This tutorial concerns a peptidase S24/S26-type domain from Bacteroidales and a 72-residue minibinder designed against it. Both the structures and the outcomes below are computed, with a model scoring each interface; nothing has been measured, and whether any of these designs really binds is unknown.

Target sequence: MQCCCYLRFVTIRAGGRSMINRNVPERSINDRDIVGCRIVTSRSHVCWGEVYALATYDGIMIKKIEESDKEGCIKCIPFNNEEGFNPYDVPVNEIYDWALVVGVVSVKAWI

Starting design: QRVYSFKELIKEFEKIRKALQRKKEGSFSLVFPDRETKTKIRISFRYNENITIEDIVEFMKEILRILEEELQ

Structure prediction before any mutation:
Amino acid sequence: MQCCCYLRFVTIRAGGRSMINRNVPERSINDRDIVGCRIVTSRSHVCWGEVYALATYDGIMIKKIEESDKEGCIKCIPFNNEEGFNPYDVPVNEIYDWALVVGVVSVKAWI
Amino acid sequence: QRVYSFKELIKEFEKIRKALQRKKEGSFSLVFPDRETKTKIRISFRYNENITIEDIVEFMKEILRILEEELQ
């Protein structure tokens, strides 16, 4: 909300392989995909099981979000389970902004 | 040269909007092959109680803006 107080929807470019899933390609988020997100202002209504873009000190991460057994944390679940990516807990106080992932655009060369 | 136009893409989005109004949840994936540039554009989204039709409309608006800048 720094430059435009009316902006509720943003796009970001995905990076990395943690959300790639060859078994469910329609839900896979590949490297360099454009991800459409709705900025979320209320943290009391987290949509568990959905994919979020989370702004942290170390940058933006895109993960499926679930409830954590550890108080004050959420569980971030990578969609890719084939390359050593594992779920992990993230303290909520380390997350500065939350955006709900709505959809993905991929442009790929197919020859 | 080109495989699709903005009018064709808008028409597809209107079909999706009408389909979404008939269902409470679902997912969609559109694939637009462009044989002249040898590219494939995949657009995927979900809607449910958390991801509303309004969210999809805003997403579609951003897609059209991005494609207009890239494809002219």

The binder sits on the target with one strand and one helix. Its third strand runs beside the target's segment from Val104 to Trp110, pairing backbone to backbone through binder residues Lys38, Lys40, Arg42 and Ser44. At one end of that strand is a polar patch: binder Arg46 forms a salt bridge with target Glu50, and binder Asn48 and Asn50 hydrogen-bond to the same glutamate. Next comes the second helix. There, binder Asp55 forms a salt bridge with target Arg38, while Phe59 fills a greasy area made by target Phe9, Val102, Val104 and Val105. Binder Glu58 and Glu62 lie against Phe9, and Ile66 reaches target Ile34.

Each variant below is made from the baseline, the best design so far. Try to guess each answer before reading it.

## Variant 1: Ser44Glu

Binder Ser44, in the third strand, pairs through its backbone with target Val104. What happens when this small side chain becomes a long, acidic one?

Prediction: the mutation is tolerated, scoring level with the baseline, which stays as it was. Glu44 keeps the backbone pairing and now rests against target Glu26. Binder Arg42 also gains a salt bridge with target Asp33. Perhaps that gain offsets the placing of two acids side by side.

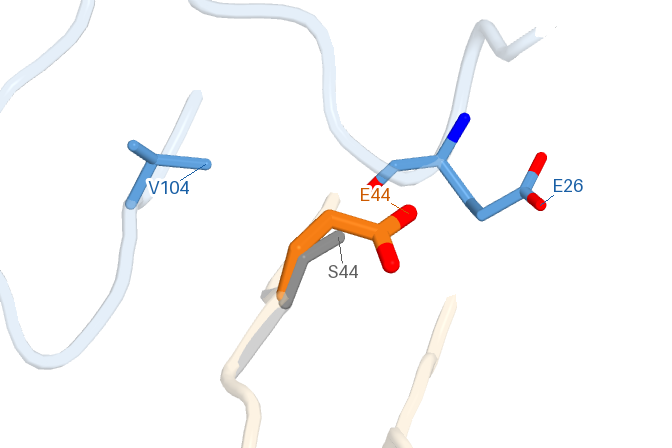
Close-up of Ser44Glu with the target's Glu26 and Val104; the old side chain is gray, the new one orange and the target's residues blue. Only one of the repeated predictions is pictured each time, with dashes for its possible hydrogen bonds; some don't hold up in repeat predictions, and the text doesn't count them.

## Variant 2: Ile41Val

Binder Ile41, also in the third strand, has only marginal contact with target Val105, Ser106 and Val107. Does trimming it to valine matter?

Prediction: there is no real change by the score, and the baseline is kept. Val41 has the same light contacts as before. Both side chains are branched and greasy, which probably makes them interchangeable here.

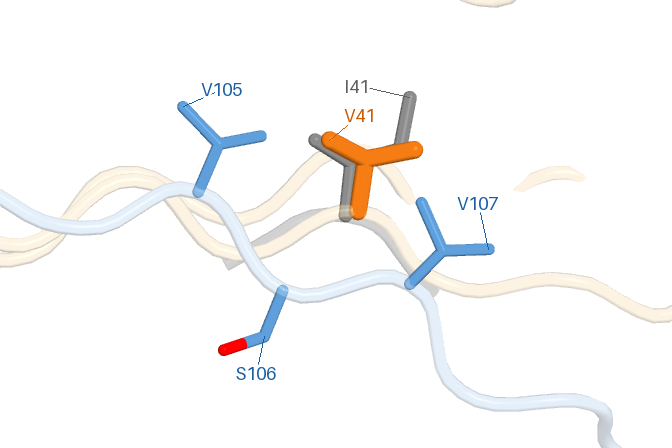
Close-up of Ile41Val with the target's Val105, Ser106 and Val107.

## Variant 3: Lys40Leu with Ile63Val

Binder Lys40 pairs through its backbone with target Lys108, and binder Ile63, on the second helix, rests against target Val105. How does the pair of mutations fare?

Prediction: this variant outperforms the baseline in silico and becomes the new baseline. Leu40 keeps the backbone pairing and adds contact with target Trp110, while Val63 touches Val105 only lightly. A greasy side chain beside tryptophan is a plausible source of the gain, but the two mutations were not separated.

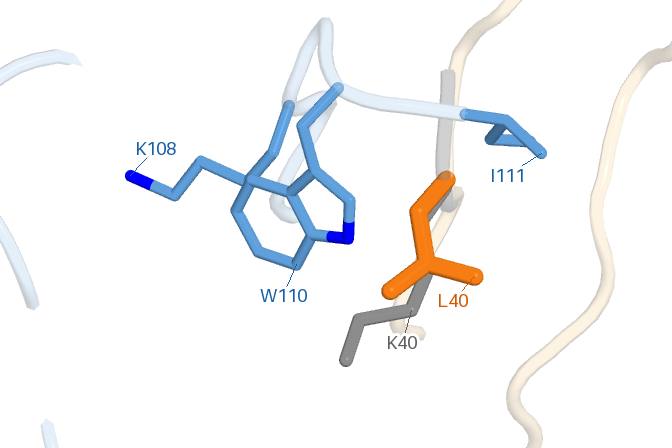
Close-up of Lys40Leu with the target's Lys108, Trp110 and Ile111.

## Variant 4: Lys38Val

In the new baseline, binder Lys38 just grazes target Ala109, Trp110 and Ile111 near the start of the third strand. Would a greasy valine do better?

Prediction: Val38 is inferior by the score, so the baseline stands. The valine makes no lasting contact with the target. Nearby, binder Thr37 reaches target Ile111, Ile41 reaches Val107, and Arg46 gains a backbone pairing with Val102 but leaves Arg27. Valine may simply be too short to use this surface.

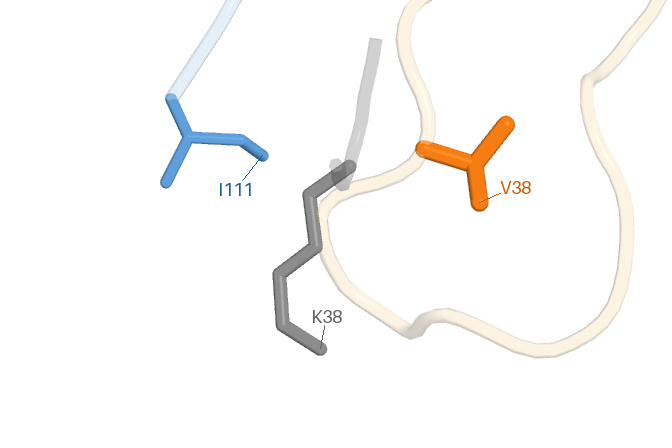
Close-up of Lys38Val with the target's Ile111.

## Variant 5: Asn48Ile

Binder Asn48, in the loop after the third strand, hydrogen-bonds to target Glu50. What if isoleucine takes its place?

Prediction: the mutation is strongly damaging, and the baseline is unchanged. The model no longer settles on a reliable placement for the complex, so new contacts cannot be read. Isoleucine's side chain cannot hydrogen-bond, which probably leaves the charged Glu50 without a partner at this position.

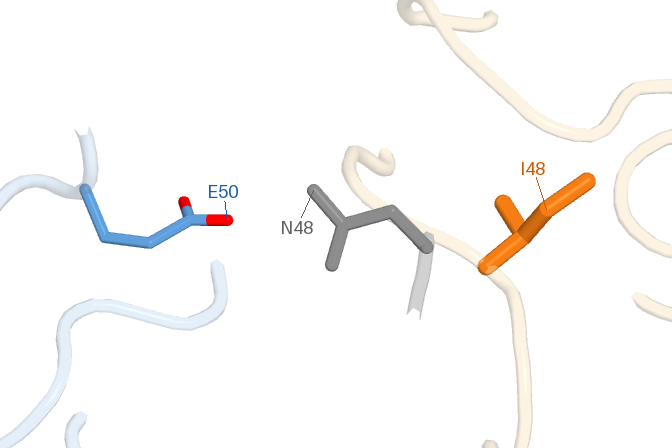
Close-up of Asn48Ile, the variant laid onto the earlier design's pose, with the target's Glu50.

## Variant 6: Thr39Lys with Asn50Ile

Binder Thr39 rests against target Val107 and Ala109. Binder Asn50 lies against Cys47 and Glu50, hydrogen-bonding to Glu50 and, through its own backbone, to Arg38. What do the two mutations do together?

Prediction: the variant scores below the baseline, which is retained. Lys39 moves to target Trp110 and Ile111, and Ile50 keeps only the backbone bond to Arg38. Binder Leu40 loses Trp110 and Ile51 loses Leu100, although binder Glu70 gains a salt bridge with target Arg13. The missing bond to Glu50 is one likely cost, but the pair hides each share.

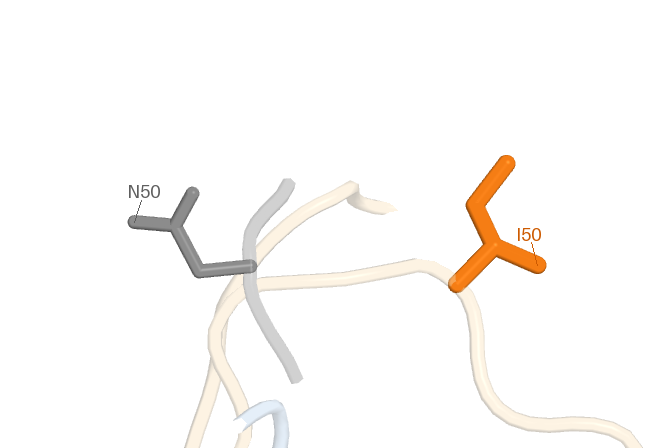
Close-up of Asn50Ile, the old binder laid onto the new pose; no target residue is close enough to be drawn.

## Variant 7: Lys38Gln with Phe45His

Lys38 is again the binder residue grazing target Ala109, Trp110 and Ile111. Phe45, in the same strand, lightly touches target Val102 and Gly103. Can both become polar, uncharged or nearly so?

Prediction: the variant underperforms by a wide margin in silico, leaving the baseline in place. Gln38 actually gains a backbone pairing with target Trp110, and binder Ile41 reaches Val107 as Thr39 leaves it. His45 touches the same residues as Phe45 did. Swapping a greasy ring for a more polar one may hurt, but the contacts do not settle it.

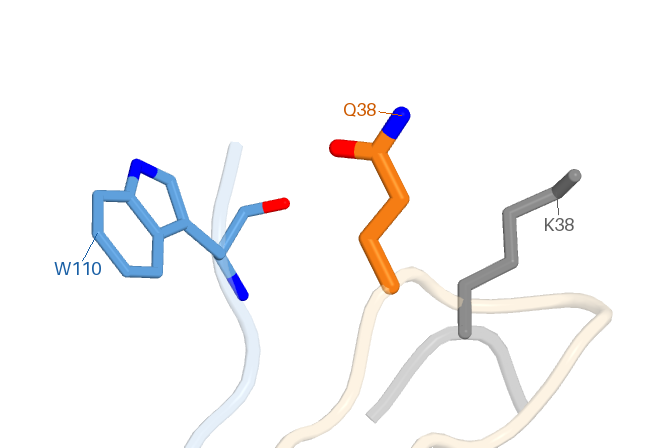
Close-up of Lys38Gln, the old binder laid onto the new pose, with the target's Trp110.

## Variant 8: Val31Tyr

Binder Val31, in the second strand, has no lasting contact with the target. Does a large aromatic side chain change anything?

Prediction: Tyr31 is advantageous, scoring above the baseline and replacing it. Yet tyrosine shows no lasting target contact in this model either, so the contacts do not explain the improvement.

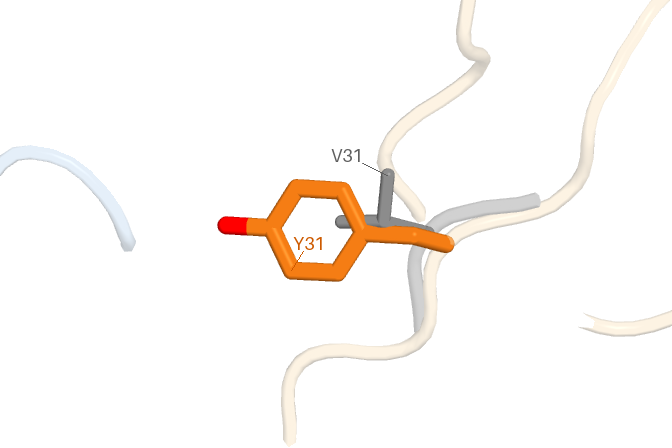
Close-up of Val31Tyr; no target residue is close enough to be drawn.

## Variant 9: Leu40Arg with Asp55Gln

Binder Leu40 pairs through its backbone with target Lys108. Binder Asp55, on the second helix, forms a salt bridge with target Arg38 and also touches Val102. What follows if both change?

Prediction: the pair is expected to destabilize the complex severely, and the baseline holds. The binder shifts: Arg40 now pairs with target Trp110, Arg42 with Lys108 and Ser44 with Ser106. Gln55 rests against target Phe9 instead. Neutral glutamine cannot replace the salt bridge to Arg38, a likely part of the loss, though Leu40Arg may share the blame.

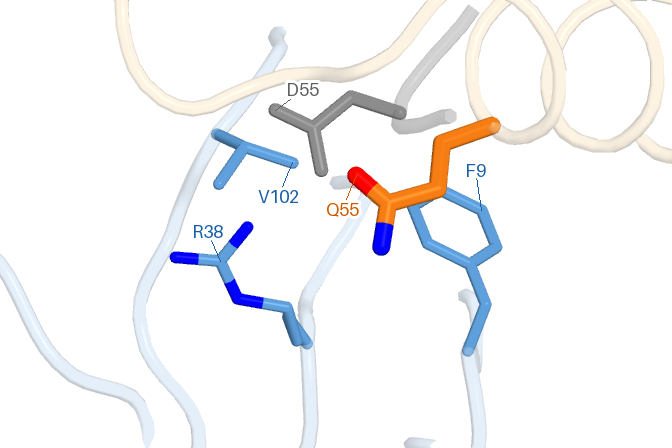
Close-up of Asp55Gln, the old binder laid onto the new pose, with the target's Phe9, Arg38 and Val102.

## Variant 10: Ile51Met

Binder Ile51, in the loop before the second helix, nestles against target Leu100 and Val102. Is methionine, also greasy but more flexible, an equal substitute?

Prediction: the mutation is damaging, and the baseline is not replaced. Met51 touches the same two target residues, so the contact pattern gives no reason. The cost of holding a floppier side chain in place is one possibility.

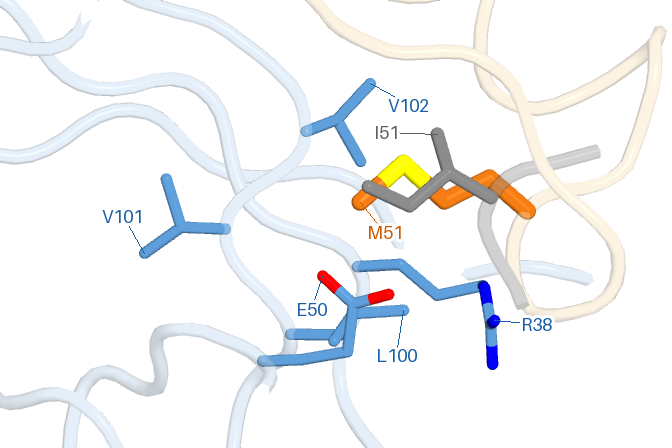
Close-up of Ile51Met with the target's Arg38, Glu50, Leu100, Val101 and Val102.

## Variant 11: Ser44Pro with Glu54Asp

In the current baseline, binder Ser44 pairs with target Val104 through its backbone, and its side chain hydrogen-bonds to the backbone of target Glu26. Binder Glu54, on the second helix, has no lasting target contact. How does this pair score?

Prediction: far below the baseline, which carries on. Pro44 still rests against Glu26 but makes neither hydrogen bond, and the binder's pose shifts. Asp54 makes no lasting contact. Proline has no hydroxyl and suits a paired strand poorly, so it is the likelier culprit, though not an isolated one.

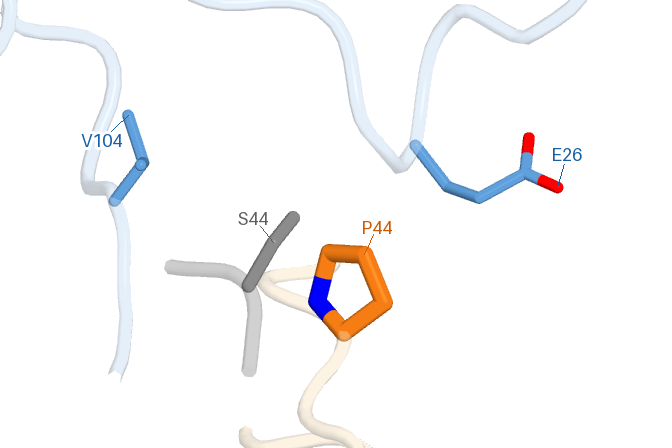
Close-up of Ser44Pro with the target's Glu26 and Val104.

## Variant 12: Asn50Lys

Binder Asn50 hydrogen-bonds to target Glu50, bonds to Arg38 through its backbone, and lies against Cys47. Would a positive charge suit this acidic neighbor better?

Prediction: the lysine variant is inferior by the score, and the baseline remains. Lys50 keeps the backbone bond and still lies against Cys47 and Glu50, but its side chain now hydrogen-bonds to the backbone of target Trp48 rather than to Glu50. Losing asparagine's bond to Glu50 may outweigh any benefit from charge.

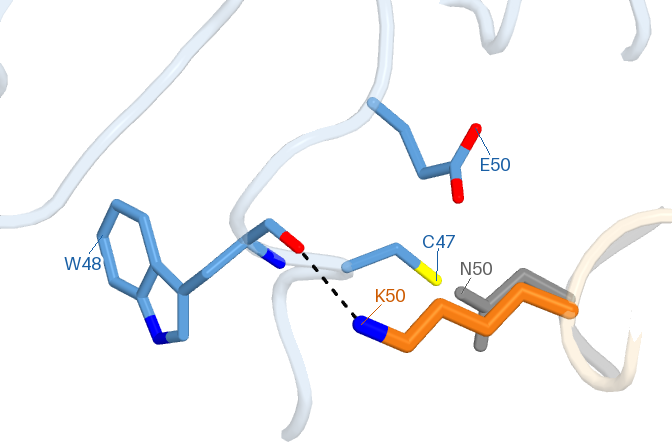
Close-up of Asn50Lys with the target's Cys47, Trp48 and Glu50.

## Variant 13: Asn48Val with Asn50Asp

Both binder asparagines hydrogen-bond to target Glu50. What if one turns greasy and the other acidic?

Prediction: the two mutations together are highly damaging, so the baseline is untouched. Val48 merely rests against Glu50, and Asp50 keeps only its backbone bond to target Arg38. On the second helix, binder Asp55 and Phe59 lose Val102, and Glu62 loses Phe9. The absence of both hydrogen bonds to Glu50 fits the result, without dividing the blame.

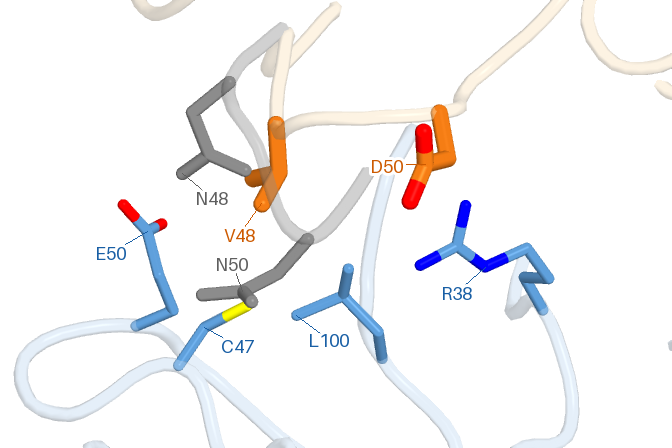
Close-up of Asn48Val and Asn50Asp, the old binder laid onto the new pose, with the target's Arg38, Cys47, Glu50 and Leu100.

## Variant 14: Ile43Val with Glu58Lys

Binder Ile43 lightly touches target Val104, and binder Glu58, on the second helix, lies against target Phe9. Does this pair help or hurt?

Prediction: it underperforms in silico, and the baseline stays. Val43 gains contact with target Val105. Lys58 still lies against Phe9, but now sits near the positive charge of target Arg8. That repulsion is a reasonable suspect, though the mutations were tried together.

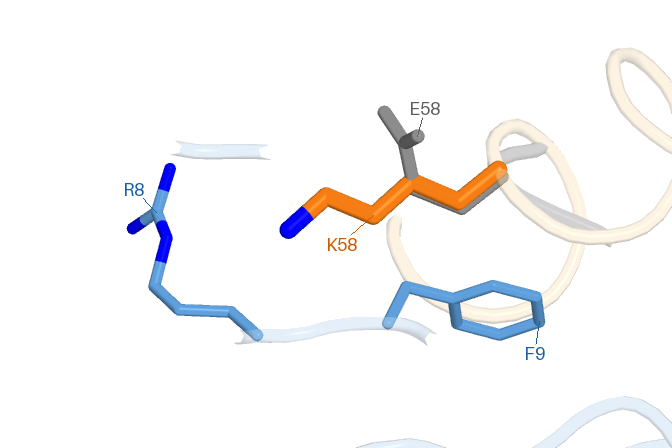
Close-up of Glu58Lys with the target's Arg8 and Phe9.

## Variant 15: Lys7Glu with Glu14Lys

Binder residues Lys7 and Glu14 both sit on the first helix, without lasting target contact. Does exchanging their charges matter?

Prediction: the variant is superior by the score and becomes the new baseline. Neither new side chain meets the target, and binder Thr39 even loses target Val107. The contacts offer no explanation, and the pair leaves each mutation's share unknown.

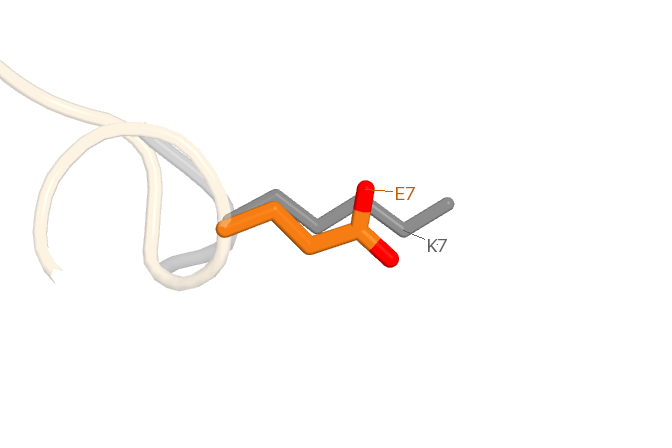
Close-up of Lys7Glu; no target residue is close enough to be drawn.

## Variant 16: Asn50Lys with Glu58Lys

Binder Asn50 still bonds to target Glu50 and Arg38, and binder Glu58 still lies against Phe9. How do two new lysines fare on this baseline?

Prediction: they score far below it, so it is kept. Lys50 retains the backbone bond to Arg38 and contact with Cys47, but loses Glu50 altogether. Lys58 hydrogen-bonds to the backbone of target Leu7 and still touches Phe9. Binder Arg35, Ile43 and Val63 also gain contacts, so a fuller contact list is no guarantee. The lost bond to Glu50 probably contributes.

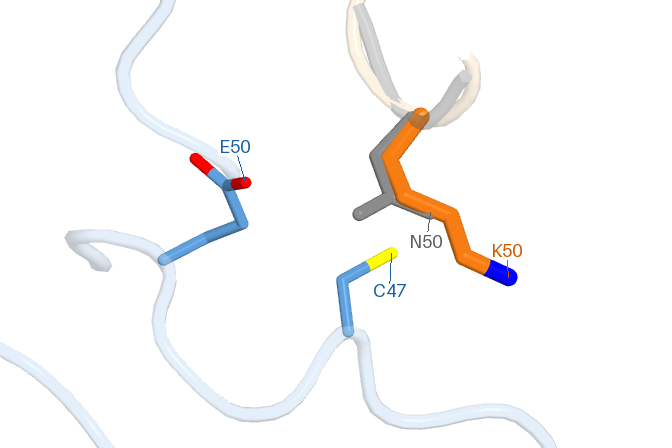
Close-up of Asn50Lys with the target's Cys47 and Glu50.

## Variant 17: Leu20His with Glu58Lys

Binder Leu20, on the first helix, has no lasting target contact; Glu58 lies against target Phe9. What does this pair do?

Prediction: it is expected to weaken the complex greatly, and the baseline survives. His20 stays clear of the target and Lys58 still lies against Phe9. Binder Arg42 loses target Glu26 while Thr39 gains Val107. These small shifts do not account for so large a drop.

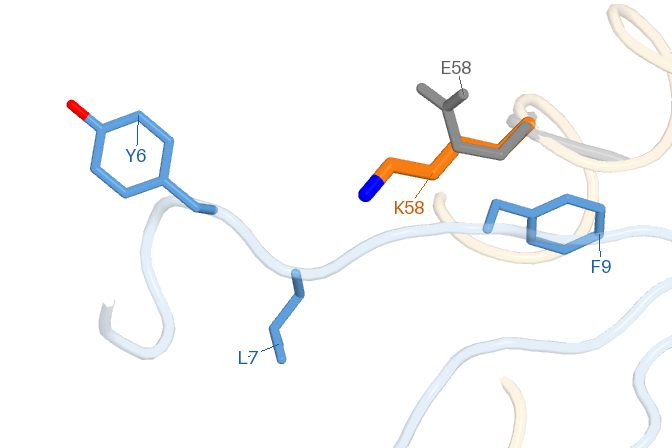
Close-up of Glu58Lys with the target's Tyr6, Leu7 and Phe9.

## Variant 18: Thr39Lys with Glu58Lys

Binder Thr39 now rests against target Trp110, and Glu58 against Phe9. Can lysine serve at both places?

Prediction: the variant falls far short of the baseline, which is retained. Lys39 moves to target Val107, while Lys58 touches Phe9 and hydrogen-bonds to the backbone of Leu7. Added positive charge near a target surface that already carries Arg8 and Lys108 may be unwelcome, but neither mutation is isolated.

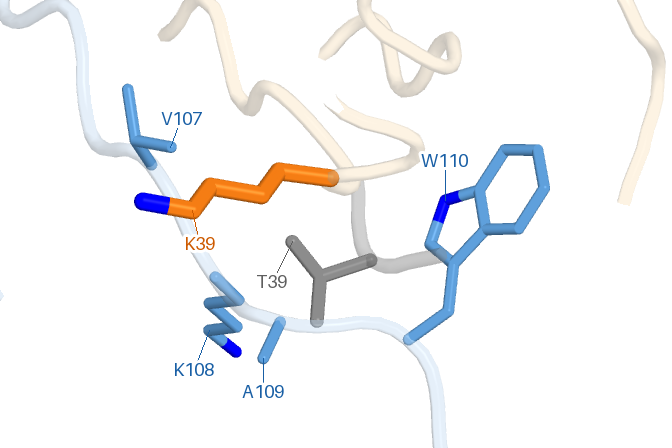
Close-up of Thr39Lys with the target's Val107, Lys108, Ala109 and Trp110.

## Variant 19: Ser29Arg

Binder Ser29, in the second strand, only brushes target Glu26. Would an arginine, opposite in charge, hold on better?

Prediction: the mutation is severely damaging, and the baseline stands. Arg29 does rest against Glu26, but binder Arg42 loses both its contact with that residue and its side-chain hydrogen bond to Glu26's backbone, gaining one to target Ser106. The newcomer may be crowding out an arginine already at work.

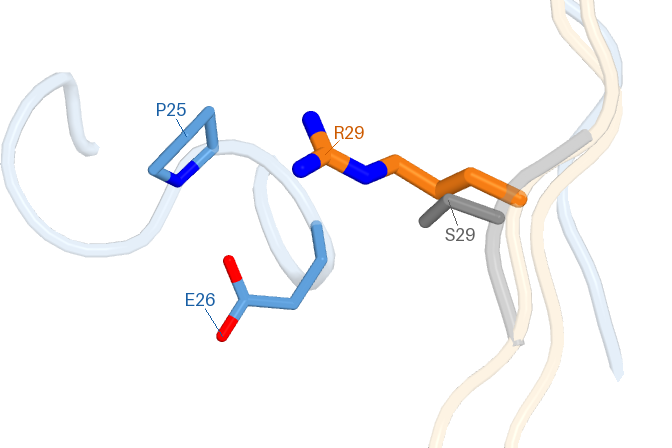
Close-up of Ser29Arg with the target's Pro25 and Glu26.

## The best design

The best design carries Lys7Glu, Glu14Lys, Val31Tyr, Lys40Leu and Ile63Val, and it is predicted to be far superior to the starting design. In its final model, binder Tyr31 and Leu40 both touch target Ile111.

Final design: QRVYSFEELIKEFKKIRKALQRKKEGSFSLYFPDRETKTLIRISFRYNENITIEDIVEFMKEVLRILEEELQ

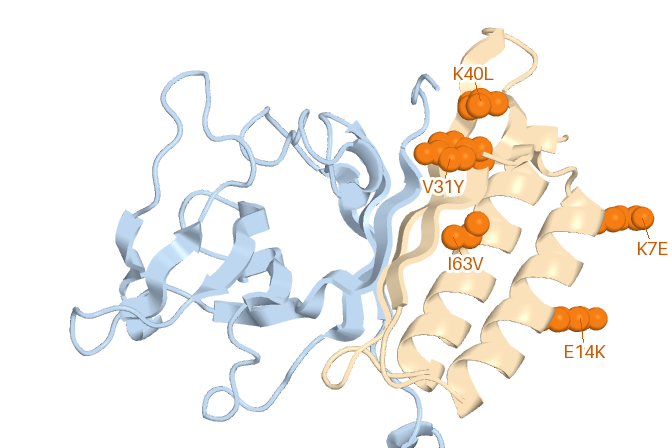
The whole final complex, with the target pale blue, the binder pale orange and the side chains that differ from the start shown as orange spheres.

## What this target wants from a binder

The predictions favor a strand paired with the target's Val104 to Trp110 segment. At position 44, serine and glutamate score alike, while proline appears only in a much weaker pair. Isoleucine and valine serve equally at 41. Leucine at 40 belongs to a successful pair and arginine to a failing one, which hints at a greasy preference near Trp110 and Ile111. Lysine is favored at 38 over valine, and less certainly over glutamine. Threonine is the safer choice at 39.

Around target Glu50, keep asparagine at 48 and 50. Isoleucine at 48 and lysine at 50 each score worse alone, and the other replacements fail in pairs. Isoleucine is favored over methionine at 51, and an acid at 55 can meet target Arg38, though glutamine there was tested only alongside another change.

On the second helix, keep glutamate at 58: lysine trails in every pairing, though it was never tried alone. Phe59, Glu62 and Ile66 keep their contacts with the target throughout the start and final models, but were not varied.

Avoid arginine at 29, where it may disturb Arg42. Tyrosine at 31 is favored, as is the charge exchange at 7 and 14, even though contacts explain neither gain well.